# Fitting a minibinder to a diguanylate cyclase

How does a small helical protein hold on to a surface that is partly greasy and partly charged? That was the problem posed by this site on a GGDEF-domain diguanylate cyclase from Solirubrobacter. A helix bearing alanine, proline and leucine lay among loops rich in arginine and aspartate. Nobody measured binding here: every structure and outcome was a computer prediction.

The target sequence: MNRRFVLPGPDVGRLLLDRLIAEGVRYGRDFALVRISVPLGTADAIAPLLSACLRDADVIVRWEADELLALLPATDRPGAERAAERLRECVDVKIAVGAAHWVGDTAYDLLARAEPKH

The starting binder, 91 residues long: MDIEDLERFEEKYDEFVDNGFDENSDEDKAKVKELAKELLELADEVESDEEKKLYFEIAKKFVKLAIKIEDKELLALAKEAVSEFSDAFKQ

Folding the sequences together gives this model.
């Protein structure tokens, strides 16, 4: 069972985010996301480390050149806060993290509320 | 392979990095890249979940070092190592 880690791109991230929003609107399901700013050129090496600290159902993708996005299904506001703290502690590298729980937002507004905090 | 082979590799890494490693030395950086290549070759012999977890922990040390010393070649090698078994730690 040797599956190599692969970091999906922002197109995959947007598709999954739009799906989570649609499911939230239709079925009332909670979810959250976390934006993660990483040092220049390190995203591909840091992402597997962060993924190891997330649940199987969680997805991490590249969002910008030096920013990752974690999508957290079935996650309420306290869960989002715990996940953000866990991610900051998961790596021994300086990262900036911002989390937001979906409250009926558009994708744009949700992402804006998750602005990484330095 | 048994877990003790990985533990011995980790001890070798720790001793080298913890005892006077000079991030400005091309020779020292070349040595740690050789260790990273050795770690990558060991991946084919890793079988148990315990071995995968230790391998991943060792690979994380290489990522941390590569970022600290800003060495792109080491970072590329370290990225390959952490990509082998990262799912072994999923919660």
């Amino acid at each position: 069972m040797n599956r190599r880690f692969v970091l999906p791109g922002p197109d995959v991230g947007r598709l999954l985010l739009d799906r989570l929003i649609a499911e939230g609107v239709r079925y009332g399901r909670d979810f959250a996301l976390v934006r993660i700013s990483v040092p220049l050129g390190t995203a591909d090496a840091i992402a597997p480390l962060l993924s190891a600290c997330l649940r199987d159902a969680d997805v991490i993708v590249r969002w910008e050149a030096d920013e990752l996005l974690a999508l957290l299904p079935a996650t309420d506001r306290p869960g989002a806060e715990r996940a953000a703290e866990r991610l900051r502690e998961c790596v021994d590298v300086k990262i900036a993290v911002g989390a937001a729980h979906w409250v009926g937002d558009t994708a744009y507004d949700l992402l804006a509320r998750a602005e990484p905090k330095h | 392979m048994d877990i003790e082979d990985l533990e011995r590799f980790e001890e070798k890494y720790d001793e080298f990095v913890d005892n006077g490693f000079d991030e400005n030395s091309d020779e020292d950086k070349a040595k740690v890249k050789e260790l990273a290549k050795e770690l990558l070759e060991l991946a084919d012999e890793v079988e148990s979940d315990e071995e995968k977890k230790l391998y991943f922990e060792i690979a994380k040390k290489f990522v941390k070092l590569a970022i600290k010393i800003e060495d792109k070649e080491l970072l590329a090698l370290a990225k390959e190592a952490v990509s082998e078994f990262s799912d072994a730690f999923k919660q």

The binder's helix 3 lay against the target's T42, A45, I46, L49, A52 and V93. Helix 4 ran past the target's P48 toward N2, R4 and F5, and the tail reached S51 to D56. Each step made replacements in the best binder so far, the baseline, and was judged against it.

## 1. D87Q and K90S

For binding to the target, D87Q with K90S was predicted to be detrimental, so the starting design remained the baseline. Glutamine 87 gained contact with the target's F5. In the tail, lysine 90 had hydrogen-bonded to the target's S51 and rested on D56, whereas serine kept only a hydrogen bond to D56. Losing that long, positive side chain may have outweighed the gain.

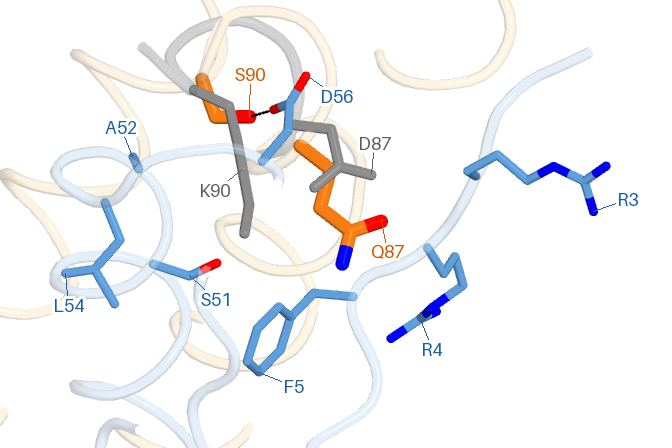
K90S and D87Q near the target's F5, S51 and D56, with old side chains gray, new ones orange and target residues blue. In every panel, a dashed line is a polar contact in that particular model; the discussion ignores those that don't recur across predictions.

## 2. K64A and E84M

With K64A and E84M, the modelled complex formed more readily, and this became the baseline. Salt bridges disappeared at both positions, from binder 64 to the target's D92 and from binder 84 to its R4. The new side chains merely grazed the target, while the binder's F56 gained contact with the target's L49. Exposed salt bridges compete with water, so these may have been worth little.

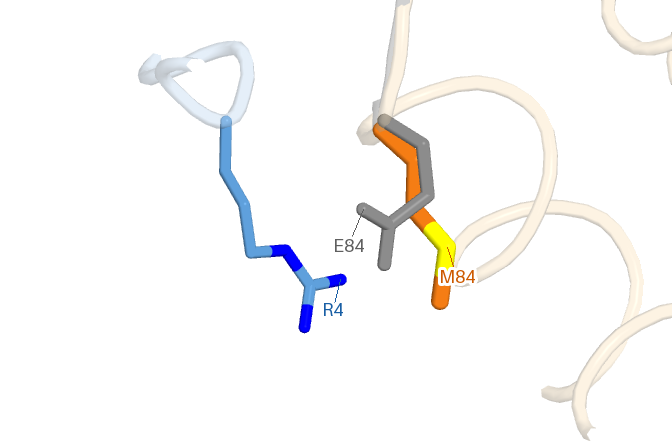
E84M beside the target's R4.

## 3. E80K, V82Y and F85P

In our calculations, E80K, V82Y and F85P were predicted to weaken binding sharply, and we set them aside. No reliable arrangement of the complex emerged, but each replacement carried a chemical risk. Lysine reversed a charge that had paired with the target's R4. Tyrosine added bulk where valine had met the target's P48 and L49, and proline could disrupt helix 4.

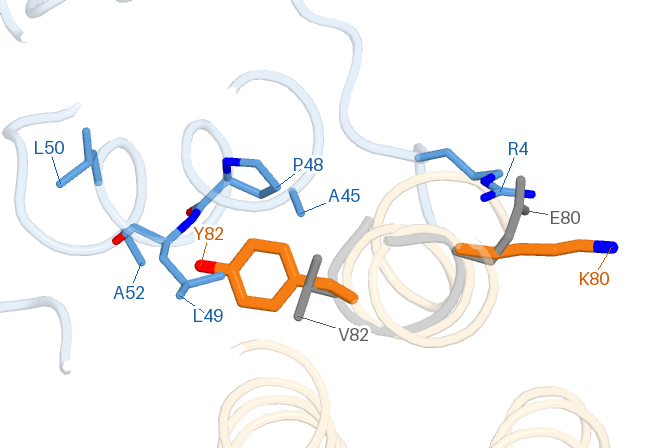
V82Y and E80K, overlaid on the earlier pose, near the target's R4, P48 and L49.

## 4. K52L, V63I and K90S

The set K52L, V63I and K90S fell far below the baseline in predicted binding and was dropped. Again the binder could not be placed with confidence. Leucine could not reproduce lysine 52's hydrogen bond to the target's N2, isoleucine enlarged a residue resting on the target's A45 and L49, and serine shortened the tail's reach. Their individual costs could not be separated.

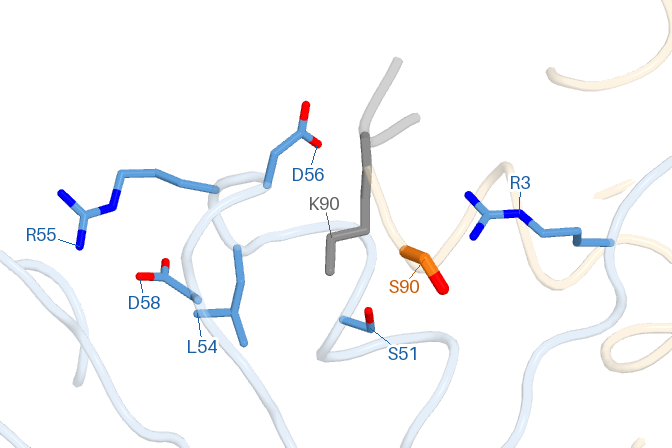
K90S, overlaid on the earlier pose, near the target's S51 and D56.

## 5. K79H and V82T

Computed against the baseline, K79H with V82T was negative for binding and was not kept. Histidine retained contact with the target's D44 and A45 and added a hydrogen bond to the D44 backbone. Threonine, however, lost the target's P48, and the binder's V63 lost A45. A hydroxyl group may have suited this nonpolar patch poorly.

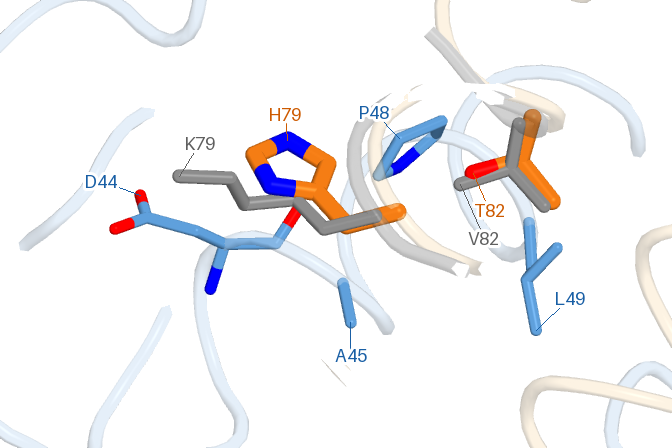
K79H and V82T against the target's D44, A45, P48 and L49.

## 6. K79E, V82A and D87G

With K79E, V82A and D87G, predicted binding improved, giving a new baseline. The contacts offered little explanation. Glutamate 79 put a negative charge beside the target's acidic D44, alanine 82 only brushed P48 and L49, and glycine 87 stayed at the margin. The binder's S83 gained contact with the target's R4, while E80 lost its salt bridge there. Perhaps smaller side chains let helix 4 settle more comfortably.

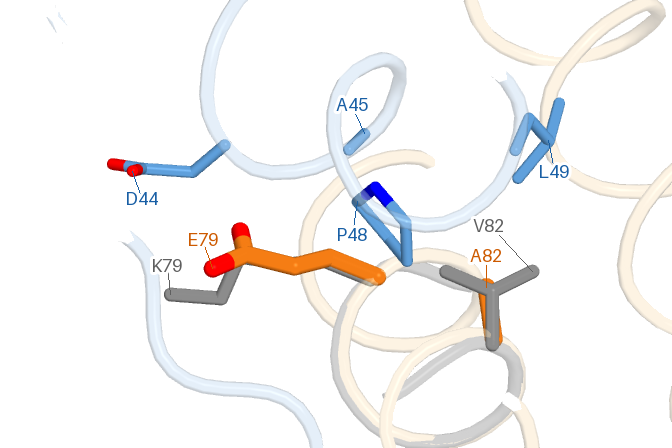
K79E and V82A facing the target's D44, A45, P48 and L49.

## 7. F56D, M84L and F89D

F56D, M84L and F89D were predicted to be highly detrimental and were discarded. The model found no convincing complex. Phenylalanine 56 had covered the target's P48, L49 and A52, a costly place to bury aspartate's charge. Binder positions 84 and 89 had little or no target contact, although losing an aromatic ring at 89 could have unsettled the binder itself.

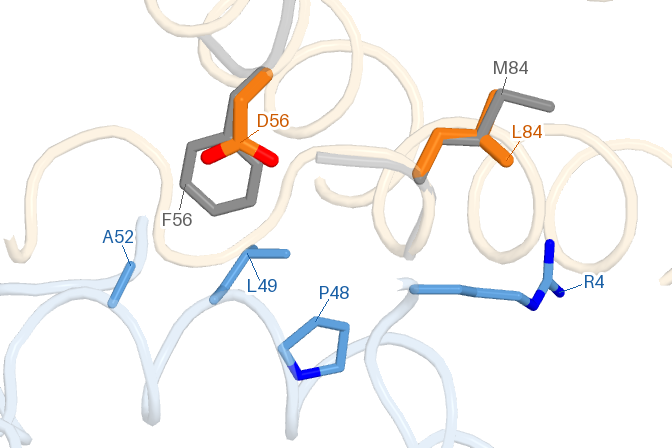
F56D and M84L, overlaid on the earlier pose, near the target's R4, P48, L49 and A52.

## 8. I67M, E79K and S83T

With I67M, E79K and S83T, the modelled complex formed far less readily, and the baseline stood. Methionine kept isoleucine's contacts with the target's T42, I46 and V93 and even reached P39. Lysine removed the like-charge pairing with the target's D44. Threonine kept the backbone hydrogen bond to the target's F5 but lost R4. These modest changes did not explain so large a drop.

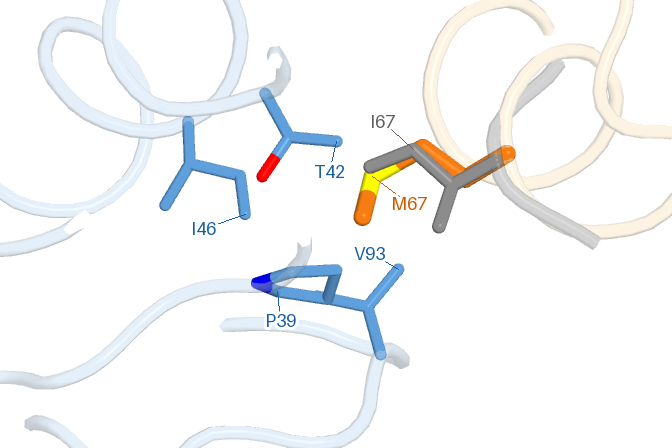
I67M among the target's P39, T42, I46 and V93.

## 9. N24L and A59G

Our calculations predicted that N24L and A59G would weaken binding, so neither was retained. Neither position touched the target consistently, before or after, yet the binder's S83 lost contact with the target's R4. The effect was presumably indirect; glycine, for example, tends to destabilize a helix, and here it entered helix 3.

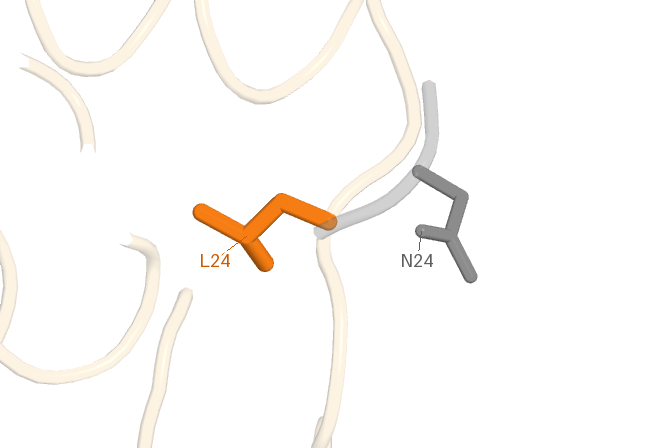
N24L, with the old binder overlaid on the new pose and no target residue near enough to draw.

## 10. A82F, G87E and F89K

A82F, G87E and F89K together greatly underperformed the baseline in predicted binding and were abandoned. The binder's placement became uncertain. As in step 3, an aromatic ring at binder position 82 faced the target's P48 and L49, where there may have been too little room. The other replacements added charges, one again at the expense of phenylalanine 89.

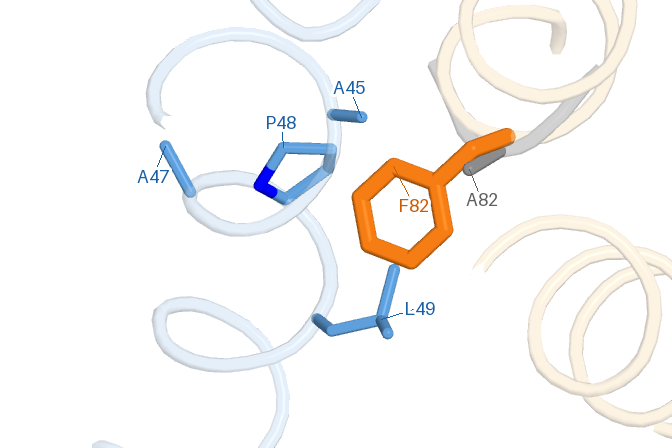
A82F, overlaid on the earlier pose, near the target's A45, P48 and L49.

## 11. K52Q, V63I and L75Q

The computed outcome of K52Q, V63I and L75Q was negative for binding, leaving the baseline in place. Glutamine 52 lost hold of the target's N2, while isoleucine 63 kept valine's partners. Glutamine 75 still met the target's A45 but traded contact with T42 for a hydrogen bond to the G41 backbone. That bond apparently did not make up for what was lost.

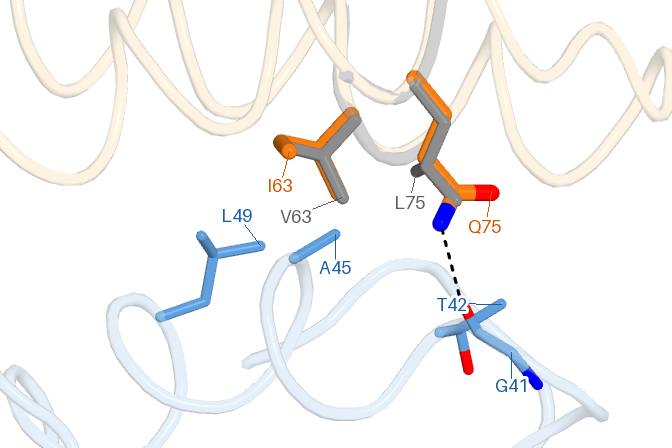
L75Q and V63I near the target's G41, T42, A45 and L49.

## 12. F56Q, S86N and G87K

With F56Q, S86N and G87K, predicted binding held about steady, and we kept the baseline. Glutamine 56 retained only the target's L49, and asparagine 86 shifted from its P48 to F5. Lysine 87 stretched along the target's L54 to D56, hydrogen-bonding to the backbone of R55 and D58. Gains may have balanced losses, but an aromatic ring at 56 was evidently dispensable in this combination.

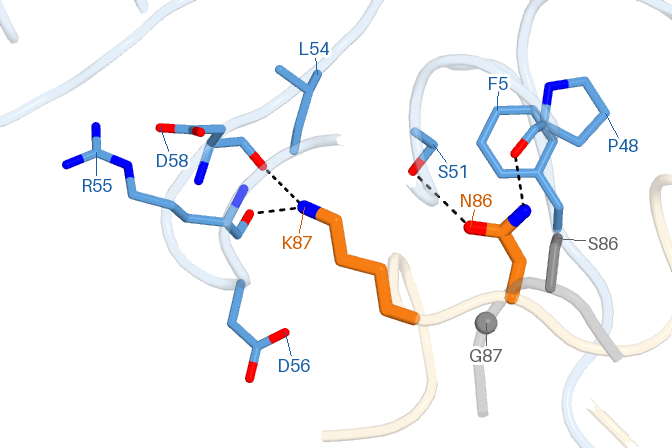
S86N and G87K near the target's F5, P48, R55 and D58.

## 13. K90F and Q91R

For binding, K90F and Q91R were predicted to be roughly neutral and were not adopted. Phenylalanine gave up lysine's hydrogen bond to the target's S51 and only skimmed the surface. Arginine, like glutamine before it, hardly met the target's D56. This tempered the reading of step 1: a positive charge at binder position 90 was not essential, at least with arginine next door.

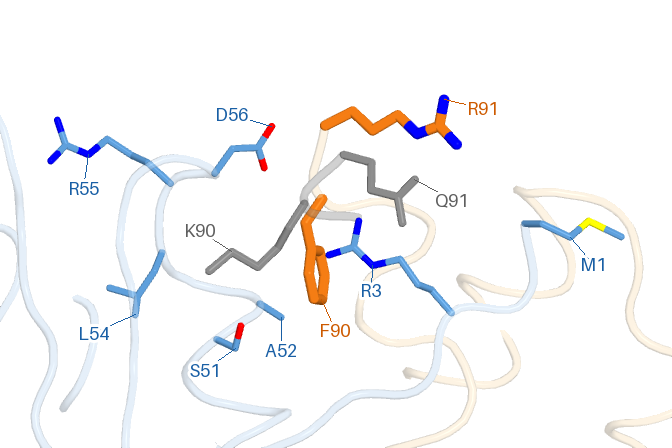
K90F and Q91R near the target's S51, A52 and D56.

## 14. A64G and M84Q

With A64G and M84Q, the modelled complex formed about as readily, so the baseline was unchanged. Glycine 64 made glancing contact with the target's V93, and glutamine 84 with its R3 and R4. Methionine's greasy character therefore seemed an unlikely source of the gain in step 2.

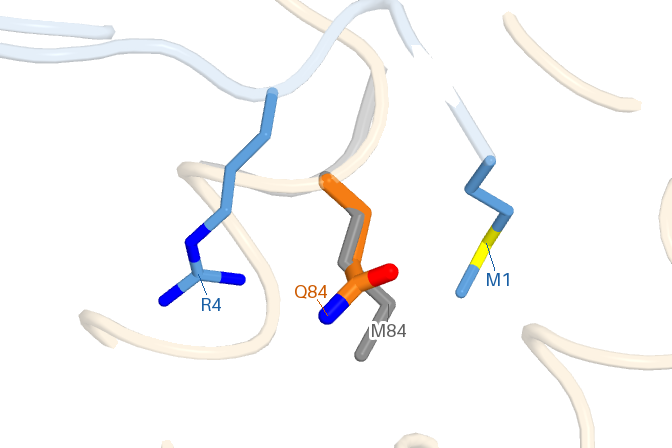
M84Q near the target's M1 and R4.

## 15. K52Q and I67Y

K52Q and I67Y were predicted to weaken binding severely and were rejected. No dependable binding geometry was found. Isoleucine 67 had nestled among the target's T42, I46 and V93, where a broad tyrosine ring might not fit. Glutamine 52 had also appeared in the milder setback of step 11, which cast suspicion on tyrosine without isolating it.

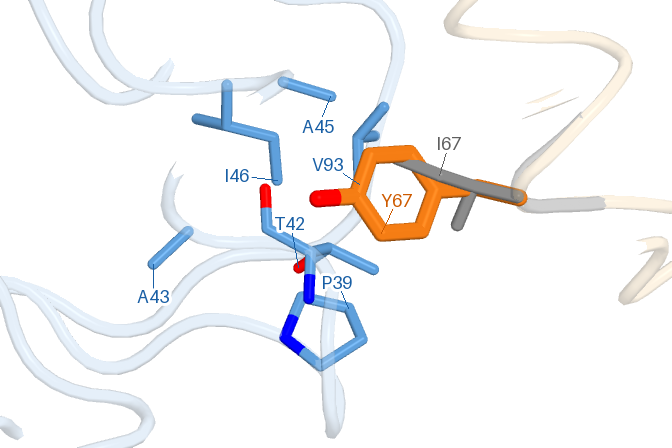
I67Y, overlaid on the earlier pose, among the target's T42, I46 and V93.

## 16. E79Q, S83Q and A88E

The set E79Q, S83Q and A88E roughly matched the baseline in predicted binding and did not displace it. Glutamine 79 removed the like-charge pairing with the target's D44. Glutamine 83 added hydrogen bonds to the target's R4 and the D44 backbone, and glutamate 88 bonded to the R3 backbone. These bonds may simply have replaced equally good ones to water.

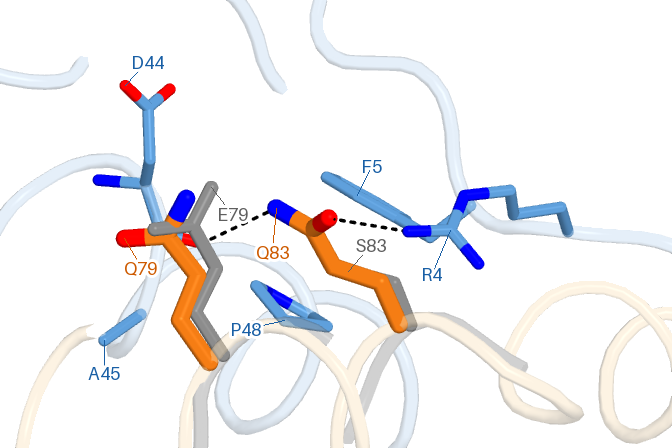
S83Q and E79Q near the target's R4, F5 and D44.

## 17. I67R and A82E

Computed against the baseline, I67R with A82E was strongly negative for binding and went no further. The model could not settle on a complex. Both replacements put long, charged side chains against largely nonpolar surfaces, the target's I46 and V93 for arginine and its P48 and L49 for glutamate. Crowding and the cost of shedding water were both plausible causes.

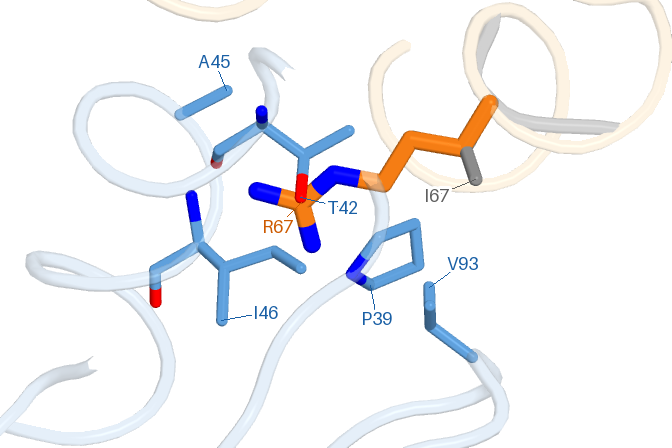
I67R, overlaid on the earlier pose, among the target's T42, I46 and V93.

## 18. E79A, S86A and G87N

With E79A, S86A and G87N, predicted binding improved, and the variant became the baseline. Alanine 79 kept the target's A45 without placing a charge by D44. Alanine 86 stayed on the target's P48, which the binder's A82 now also met firmly. Asparagine 87 hydrogen-bonded to the backbone of the target's R3 and R4 and lay against F5. Close nonpolar packing and backbone recognition may both have contributed.

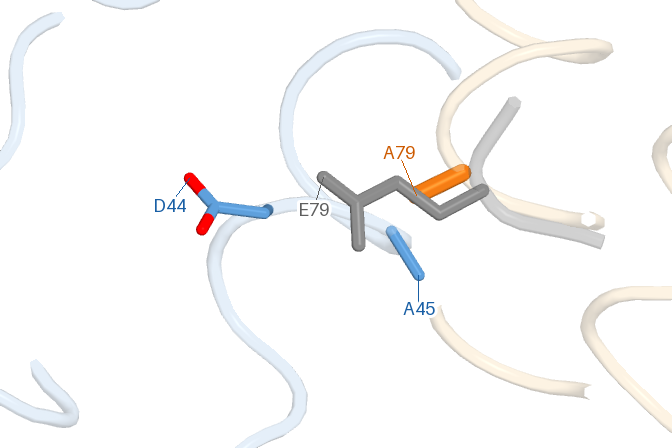
E79A beside the target's D44 and A45.

## What this target asked of a binder

The step 18 design was the best overall, with a confidently modelled interface and far better predicted binding than the start. It carried K64A, K79A, V82A, E84M, S86A and D87N.

The final sequence: MDIEDLERFEEKYDEFVDNGFDENSDEDKAKVKELAKELLELADEVESDEEKKLYFEIAKKFVALAIKIEDKELLALAAEAASMFANAFKQ

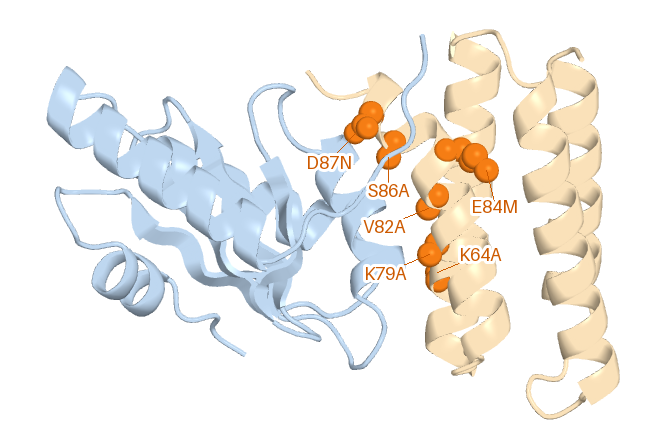
The final complex, with the target pale blue, the binder pale orange and side chains differing from the start as orange spheres.

The predictions favored a nonpolar center, with the binder's F56, K60, V63 and L75 covering the target's T42, A45, L49 and A52. Isoleucine was preferred at binder position 67, against the target's I46 and V93; every variant that replaced it fared far worse. Along helix 4, the favored design presented alanines at 79, 82 and 86 to the target's A45 and P48.

Around that center, the predictions favored polar groups meeting the target's backbone: the main chain of S83 at F5, N87 at R3 and R4, and K90 at D58. The starting salt bridges were dispensable, and extra hydrogen bonds did not guarantee a gain.

They disfavored bulk or charge at binder positions 67 and 82, aspartate at 56, charge at 89, and proline or glycine at 85 and 59, respectively. Because replacements always came in groups, these preferences remained inferences about how to fit this surface: compact side chains in the middle and well-placed polar groups at the edge.